Target, a FeoA-like domain protein from Gemmatimonadota: MRLPPFLKRLFGRTPRPAAGPSPCDSCPLAACAAGSRATVLCIVCPAHDAHRLRTLGLFEGVTVGVVDTRSGLVLDVRGSRLALGAAIAAGITVQPLRA

Starting antibody Fv: VH: QVQLQQWGAGLLKPSETLSLTCAVYGVSISKSMSYWIRQPPGKGLEWIGEIDGGGSTNYNPSLKSRVTISVDTSKNQFSLKLSSVTAADTAVYYCARWSSTKRRGTYHLRNIWGQGTMVTVSS VL: DIQMTQSPSSLSASVGDRVTITCRASQSIREDLNWYQQKPGKAPKLLIYAASTLQSGVPSRFSGSGSGTDFTLTISSLQPEDFATYYCQQNFGTFRTFGQGTKLEIK

Structure prediction before any mutation:
């Protein structure tokens, strides 16, 4: 049984890329897929938390891997695992790497 | 706009301590890492070390015993001290930072360098 | 400690030529490689970060590729203003290290 035409339209539709530069588009870290890598653009959080993140190797210009997104955010930072709470993750903006 | 302005003494005798300061304008020094890099005349770039807003440092292992990098968040400045200098420490010294700017809701990463300071160690 | 080796150390090329400069890391640095351009008497200027991401305002004739240990900077059609020294720099390990540089001269 083939899909009905409206379901083909729904499933066959690819979201159009944003009109802005890609892969230069920024996105929230929490929106990145597991298995992807991204460069940190900005960290907006209390200074005490930002300092702790930098001590762990997470700062502007660093490239990180997204390991797991299911039960909180787990990153690969310089070969080590770093788990972030939702509040901290929400303040981090990244640029995903192109394949 | 983010700018770096650097200064310090440009002529030293052997065994003295090199002391340089970099002022950060347009962004809080606590927001990102701050770096010192040097370049001997006619030679390549060498990373000296880095510091964050909380004072945590990493140094080039070849220089670690002689290097101190400090941050003064109240002045929005960071500094380099290199002790026991020799002629081999003659170089242009640069401060640098990563910075991000927000334009129309989108962040753009930038890499900003100071103007450089020539430091000469006499014989 | 991660060593970065550039090749060649220098080259001469003509306006319009395609130029390729390579950089090799002593161990995998994934995509954590930056390319800088430095003109005489000036501070270095970032061209590319994360191996292949072009910095804003850098002409599209510049491109970067590679991951792991082997990386390439390409200038697709050399312009007179591209006469400079080029450096790679790893941003993966605990310490930052630069390649020794590649001086690009116009024939």
């Amino acid at each position: 049984m083939r899909l009905p035409p409206f379901l083909k339209r729904l499933f066959g539709r690819t979201p159009r890329p944003a009109a802005g530069p890609s892969p230069c588009d920024s996105c929230p870290l929490a929106a990145c897929a597991a298995g992807s890598r991204a460069t940190v653009l900005c960290i907006v959080c209390p200074a005490h938390d930002a300092h702790r993140l930098r001590t762990l190797g997470l700062f502007e210009g660093v490239t990180v891997g997204v390991v797991d997104t299911r039960s909180g955010l787990v990153l690969d930072v310089r070969g080590s695992r770093l788990a972030l709470g939702a509040a901290i993750a929400a303040g981090i903006t990244v640029q995903p790497l192109r394949a | 706009q983010v700018q770096l302005q650097q200064w310090g003494a440009g002529l030293l005798k052997p065994s003295e301590t090199l002391s340089l300061t970099c002022a950060v304008y347009g962004v809080s020094i606590s927001k990102s890492m701050s770096y010192w890099i040097r370049q001997p005349p006619g030679k390549g770039l060498e990373w000296i070390g880095e510091i964050d807003g909380g004072g945590s440092t990493n140094y080039n292992p070849s220089l670690k015993s002689r290097v101190t990098i400090s941050v003064d968040t109240s002045k929005n400045q960071f500094s380099l001290k290199l002790s026991s200098v020799t002629a081999a420490d003659t170089a242009v010294y640069y401060c640098a930072r990563w910075s991000s700017t927000k334009r129309r809701g989108t962040y753009h990463l930038r890499n900003i360098w100071g103007q450089g300071t020539m430091v000469t160690v006499s014989s | 400690d991660i060593q970065m080796t550039q090749s060649p150390s220098s080259l001469s090329a003509s306006v319009g030529d395609r130029v390729t400069i390579t950089c090799r890391a002593s161990q995998s640095i994934r995509e954590d490689l930056n390319w800088y351009q430095q003109k005489p008497g000036k501070a270095p200027k970032l061209l590319i970060y994360a191996a292949s991401t072009l910095q804003s305002g850098v002409p599209s004739r510049f491109s970067g590729s590679g991951s792991g240990t082997d990386f390439t900077l390409t200038i697709s059609s050399l312009q007179p203003e591209d006469f400079a020294t080029y450096y790679c720099q790893q941003n993966f390990g605990t310490f930052r290290t630069f390649g020794q540089g590649t001086k690009l001269e116009i024939k």

The site ran across target strands bearing Arg37, Thr39, Leu41, Gly61 and Thr63. It also took in a helix with His51 and Arg54, and loops with Phe59, Glu60 and Arg78. Antibody residues are marked VH or VL and numbered sequentially along each chain; unmarked residues are the target's.

All structures and binding changes were computed, and none was checked by measurement. Each design was built on the incumbent, the best design up to that point, and compared with it.

## Design 1: VL A50G

The swap VL A50G was predicted to outperform the starting Fv and became the incumbent. VL Ala50 in CDR-L2 had only grazed Thr39, Thr63 and Leu97, and glycine did the same. Hydrogen bonds from VL Asp32 to Thr63 and from VL Tyr49 to Gln95 were lost, so the contacts did not explain the gain.

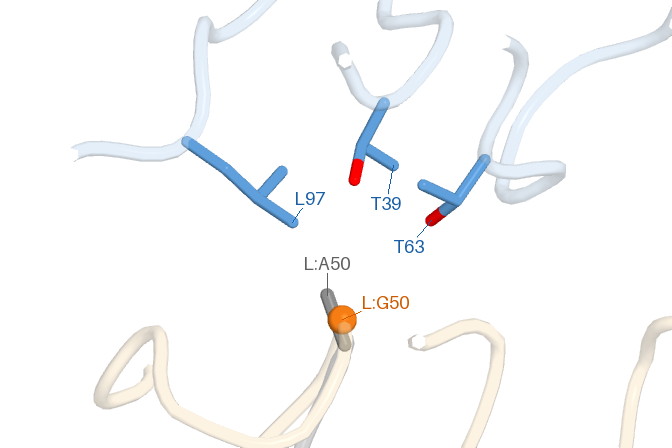
VL A50G near Thr39, Thr63 and Leu97, with old side chains in gray, new ones in orange and target residues in blue. The close-ups each come from a single predicted structure, whose polar contacts are dashed; only those that persist from model to model count as bonds in the text.

## Design 2: VH S100L, VL E31M

Modeling suggested that, upon VH S100L/VL E31M, the binder lost much of its affinity. VH Ser100 had hydrogen-bonded to the Leu41 backbone, while VL Glu31 had formed a salt bridge with Arg37 and rested against Leu97. The variant could not be placed reliably. Neither hydrophobic replacement could make those polar interactions, though the loss could not be divided between them.

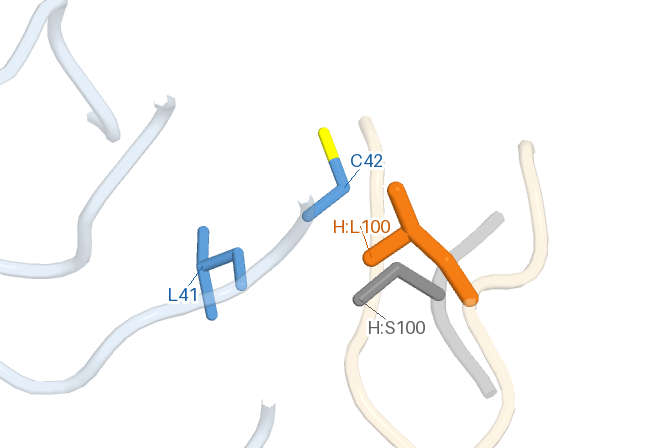
VH S100L beside Leu41 and Cys42, overlaid on the earlier pose.

## Design 3: VH D52K, VL G50S/R96Y

When VH D52K and VL G50S/R96Y were introduced, predicted binding declined sharply, leaving no trustworthy pose. VH Asp52 had lightly touched His51, Arg54 and Thr55, VL Gly50 had skimmed the strands, and VL Arg96 had lain near Arg78. A lysine facing Arg54 may have been repelled, but any of the swaps could have contributed.

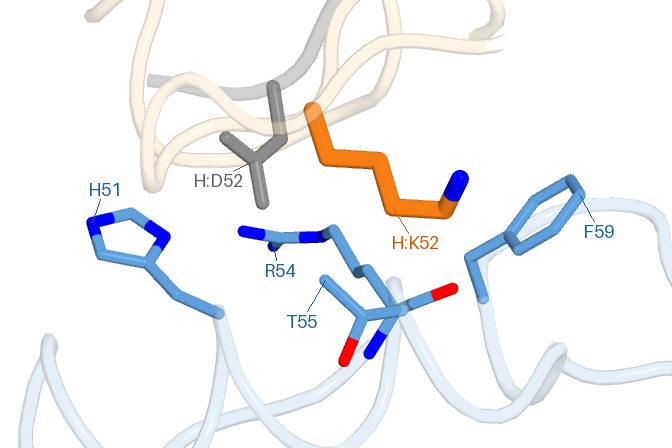
VH D52K near His51, Arg54, Thr55 and Phe59, overlaid on the earlier pose.

## Design 4: VH L109N

According to the prediction, VH L109N made the binder far worse at holding the target. VH Leu109 in CDR-H3 had packed against Leu41, and with asparagine there the binding mode became uncertain. This lone swap suggested that the hydrophobic pairing mattered: a polar amide is a poor cover for a leucine side chain.

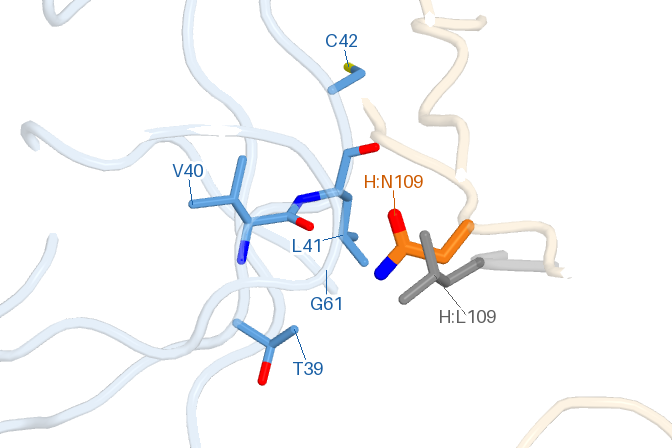
VH L109N with Thr39, Val40, Leu41, Cys42 and Gly61, overlaid on the earlier pose.

## Design 5: VH S32D

The swap VH S32D fell far below the incumbent in predicted binding. VH Ser32 in CDR-H1 had sat against Glu60, and the aspartate variant found no dependable pose. Placing one carboxylate beside another probably brought both repulsion and a cost for shedding water.

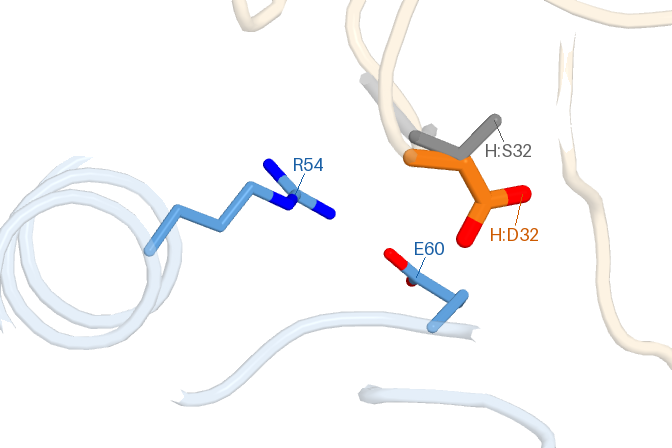
VH S32D near Arg54 and Glu60, overlaid on the earlier pose.

## Design 6: VH G105S, VL D32Q/G93L

With VH G105S and VL D32Q/G93L, modeled affinity dropped steeply. VL Asp32 had packed against Val62 and Thr63 and bonded to the Thr63 backbone. VL Gly93 had used its own backbone to bond to Arg78, whereas VH Gly105 had no stable contact. No convincing complex emerged. The longer glutamine or the loss of either flexible glycine might have disturbed the fit.

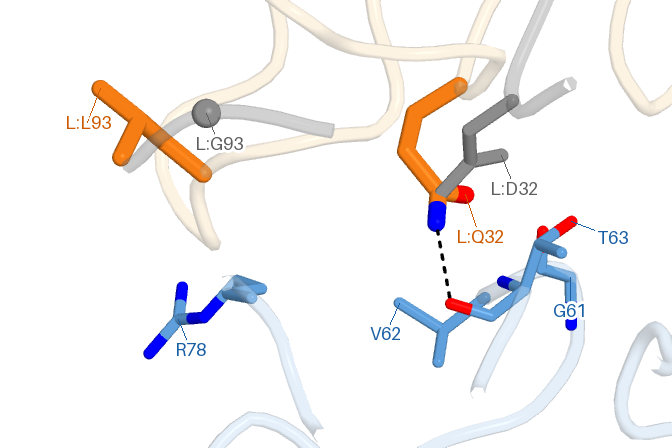
VL D32Q/G93L with Gly61, Val62, Thr63 and Arg78.

## Design 7: VL D32N

Once VL D32N was introduced, predicted binding improved, and the design became the incumbent. Asparagine kept the packing against Thr63 and the hydrogen bond to its backbone, though not the Val62 contact. A neutral amide of about the same size can donate as well as accept hydrogen bonds, and was probably easier to bury against the strand than a charge.

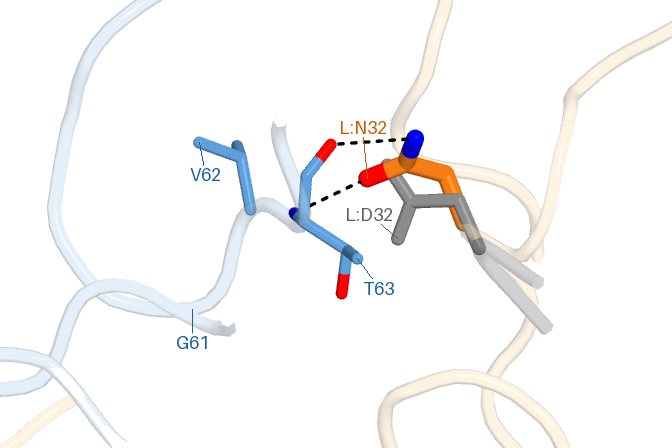
VL D32N beside Gly61, Val62 and Thr63.

## Design 8: VL N32K/G50S/T53I

The prediction had VL N32K/G50S/T53I holding the target far less well, with no reliable placement. VL Asn32 had bonded to the Thr63 backbone; VL Gly50 had made only glancing contacts, as had VL Thr53 with Gln95. Lysine may have been too long for the asparagine's place. However, VL G50S had also been in design 3, and neither design isolated it.

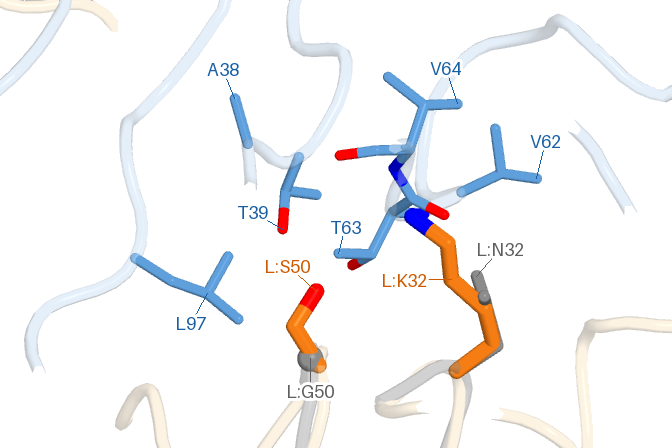
VL N32K/G50S near Ala38, Thr39, Val62, Thr63, Val64 and Leu97, overlaid on the earlier pose.

## Design 9: VH S32T

The swap VH S32T roughly matched the incumbent in the prediction and was not kept. Threonine lay against Glu60 as serine had. Elsewhere, VH Trp98 lost its packing on Glu60, and VL Gly93 its backbone bond to Arg78. Set beside the aspartate result, this suggested that the position accepted small, neutral side chains.

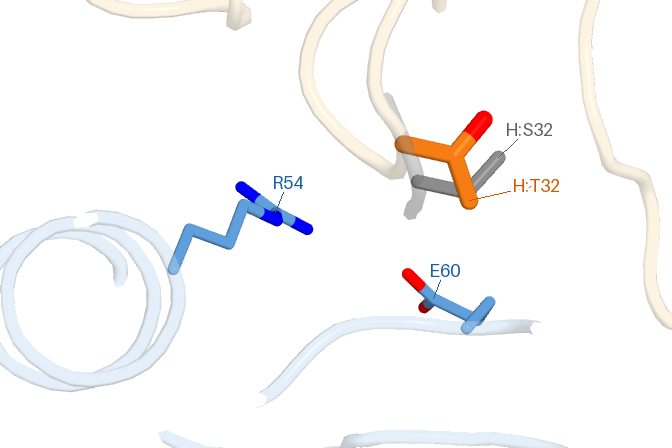
VH S32T near Arg54 and Glu60.

## Design 10: VH M33F

Modeling indicated that the binder retained its affinity upon VH M33F, so the incumbent stayed. Methionine and phenylalanine both packed against Arg54 and Phe59. Either sizeable nonpolar side chain apparently covered this patch, with no clear benefit from the ring.

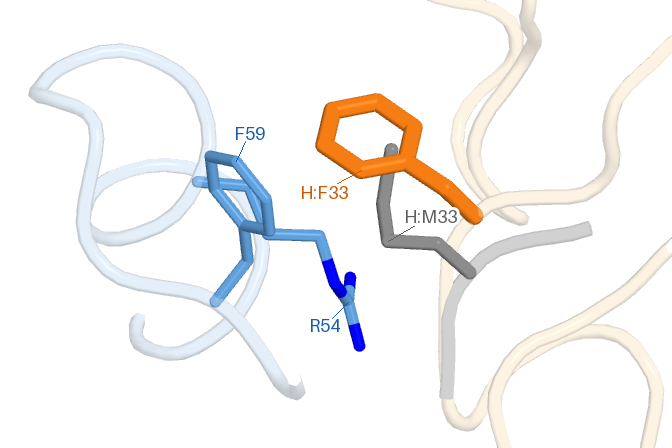
VH M33F against Arg54 and Phe59.

## Design 11: VL E31D

When VL E31D went in, predicted binding declined. Aspartate kept the packing and salt bridge with Arg37 but touched Thr63 in place of Leu97. Charge alone was evidently not enough, and glutamate's extra methylene probably let it serve Arg37 and Leu97 together.

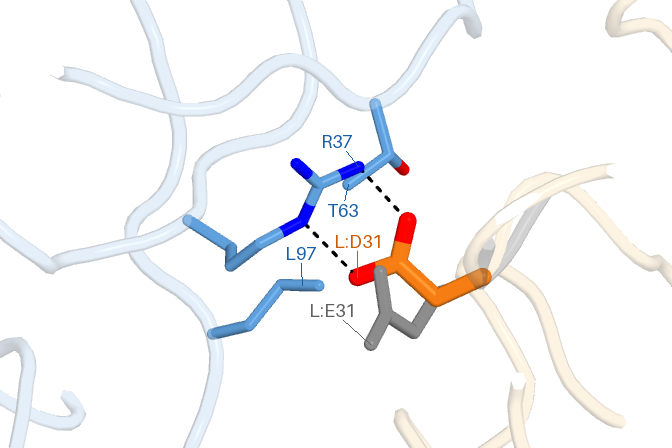
VL E31D with Arg37, Thr63 and Leu97.

## Design 12: VH T106N

By the prediction, VH T106N left the binder no better or worse at holding the target, and it was set aside. VH Thr106 had brushed Asp25 and Ser26, and asparagine made a hydrogen bond to Ser26. A bond at the edge of the site may have done little more than replace one to water.

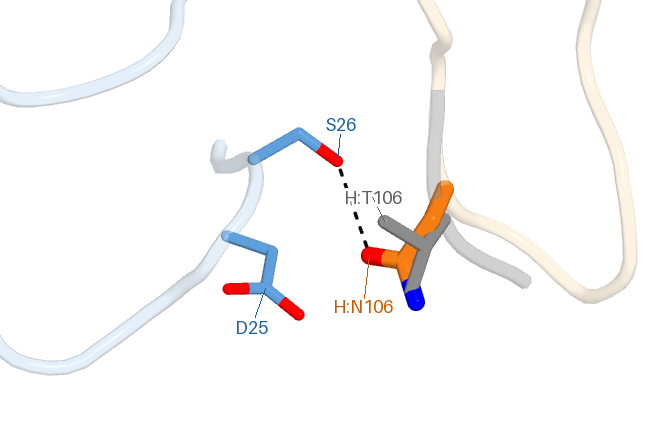
VH T106N near Asp25 and Ser26.

## Design 13: VH G54S/Y107M

The pair VH G54S/Y107M came out about level with the incumbent in modeled binding and was not retained. VH Ser54 just reached His51, where glycine had made no lasting contact. VH Met107 reproduced the tyrosine's packing on Leu41, Cys42 and Thr93 and its backbone bond to Ser26. Nonpolar coverage seemed to matter more there than the ring or hydroxyl.

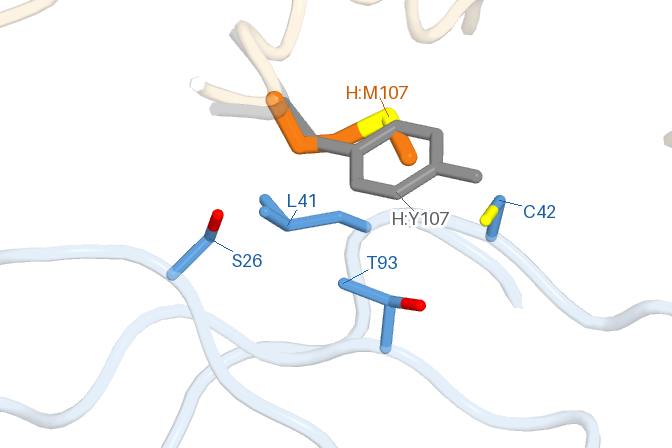
VH Y107M with Ser26, Leu41, Cys42 and Thr93.

## Design 14: VL R96E

Modeling suggested that the binder gained affinity upon VL R96E, which was carried forward. VL Arg96 in CDR-L3 had held a positive charge close to Arg78. Glutamate made no persistent contact in this model, so the gain most likely came from relieving that repulsion, perhaps with some longer-range attraction.

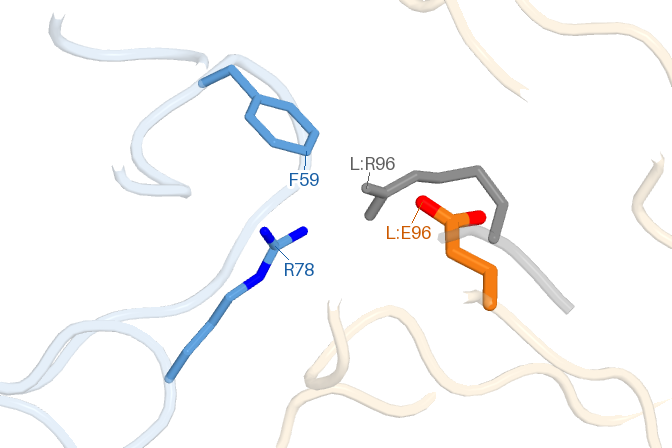
VL R96E near Phe59 and Arg78.

## Design 15: VH S32T/N111M

With VH S32T/N111M introduced, predicted binding improved, and both swaps joined the incumbent. VH Thr32 packed against Glu60, which serine had only grazed in the preceding model. VH position 111 had no steady target contact before or after. VL Phe92 picked up Gly79, while VH Asp52 lost its packing on His51 and VL Gly93 its bond to Arg78. VH S32T alone had been neutral on an earlier incumbent, so the gain might have come from the methionine, the pairing or the changed background.

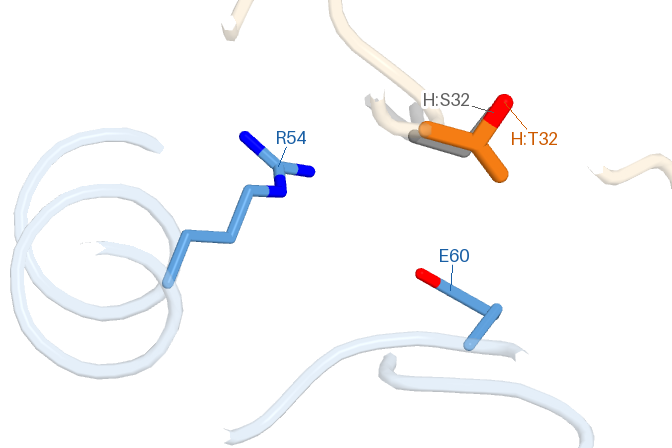
VH S32T beside Arg54 and Glu60.

## Design 16: VL T94S

According to the prediction, VL T94S made little difference to the binder's hold, and the incumbent stood. Threonine and serine each made only marginal contact with Arg78, so the missing methyl group apparently had little to do.

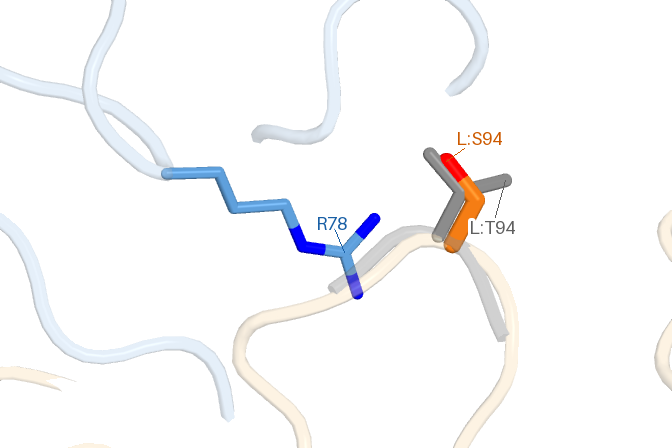
VL T94S near Arg78.

## Design 17: VH M33P

The swap VH M33P was predicted to underperform the incumbent. Proline still touched Arg54 and Phe59, so no missing partner explained the decline. Being shorter than methionine or phenylalanine, it may have covered them less fully, or its rigid backbone may have strained CDR-H1.

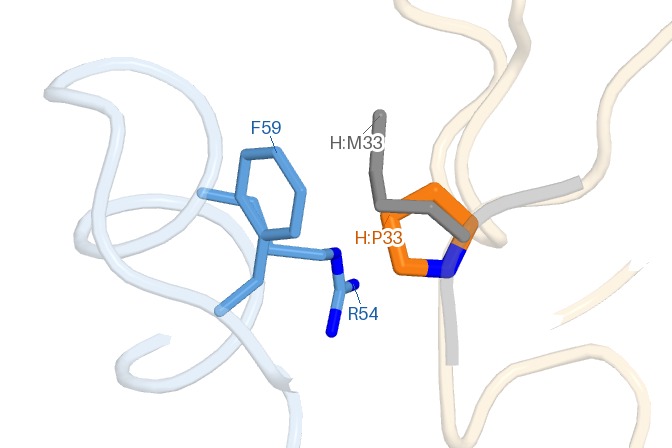
VH M33P against Arg54 and Phe59.

## Design 18: VH R104G, VL G93Q/T94S

Upon VH R104G and VL G93Q/T94S, modeled affinity rose, and all three were kept. VH position 104 had no stable contact in either form, and VL positions 93 and 94 still only skimmed Arg78. New hydrogen bonds appeared elsewhere, from the VH Gly54 backbone to His51 and from VH Trp98 to the Glu60 backbone. Since VL T94S alone had been neutral, the other swaps were probably involved. Removing a positive charge near an arginine-rich site or resettling the loops could have helped, but neither was isolated.

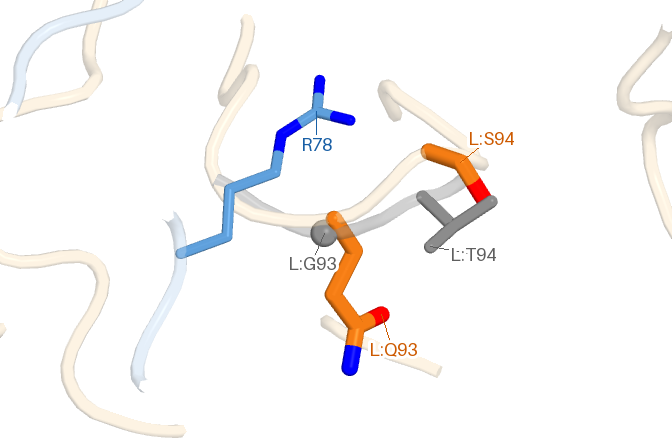
VL G93Q/T94S near Arg78.

## The final design

Design 18 was the best overall, with a confidently modeled interface and far better predicted binding than the start. It carried VH S32T/R104G/N111M and VL D32N/A50G/G93Q/T94S/R96E. In this model VL Glu96 formed a salt bridge with Arg78.

Final sequence: VH: QVQLQQWGAGLLKPSETLSLTCAVYGVSISKTMSYWIRQPPGKGLEWIGEIDGGGSTNYNPSLKSRVTISVDTSKNQFSLKLSSVTAADTAVYYCARWSSTKRGGTYHLRMIWGQGTMVTVSS VL: DIQMTQSPSSLSASVGDRVTITCRASQSIRENLNWYQQKPGKAPKLLIYGASTLQSGVPSRFSGSGSGTDFTLTISSLQPEDFATYYCQQNFQSFETFGQGTKLEIK

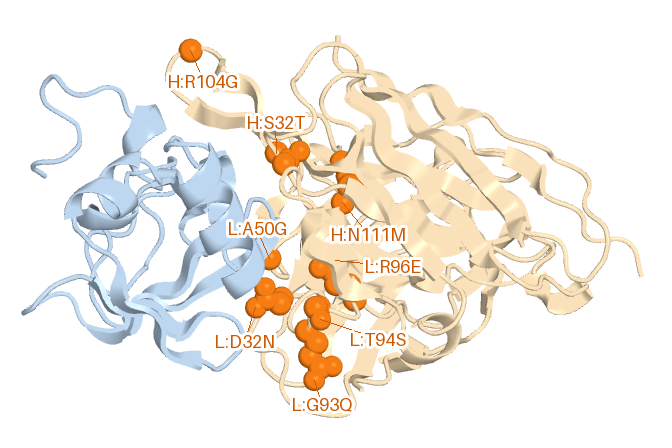
The final complex, with the target in pale blue, the binder in pale orange and side chains that differ from the start as orange spheres.

## What this target wants

The predictions favored hydrophobic cover for Leu41, supplied by leucine at VH 109 and tyrosine or methionine at VH 107. They favored a large nonpolar side chain, methionine or phenylalanine, at VH 33 against Arg54 and Phe59, and serine or threonine at VH 32 beside Glu60.

Along the target's exposed backbone, the models preferred a short, neutral amide at VL 32 for Thr63. They also retained bonds from VH Ser100 to Leu41 and VL Asn91 to Gly61, with VH Trp98 lying over Glu60 and Gly61, though these were not tested singly. The target's arginines were best met by glutamates, at VL 31 for Arg37 and at VL 96 for Arg78.

The predictions argued against a positive charge beside Arg78, an acid beside Glu60, a polar replacement for VH Leu109, a shorter acid at VL 31 and proline at VH 33. Long side chains at VL 32 and lysine at VH 52 were also suspect, but were seen only in combination with other swaps.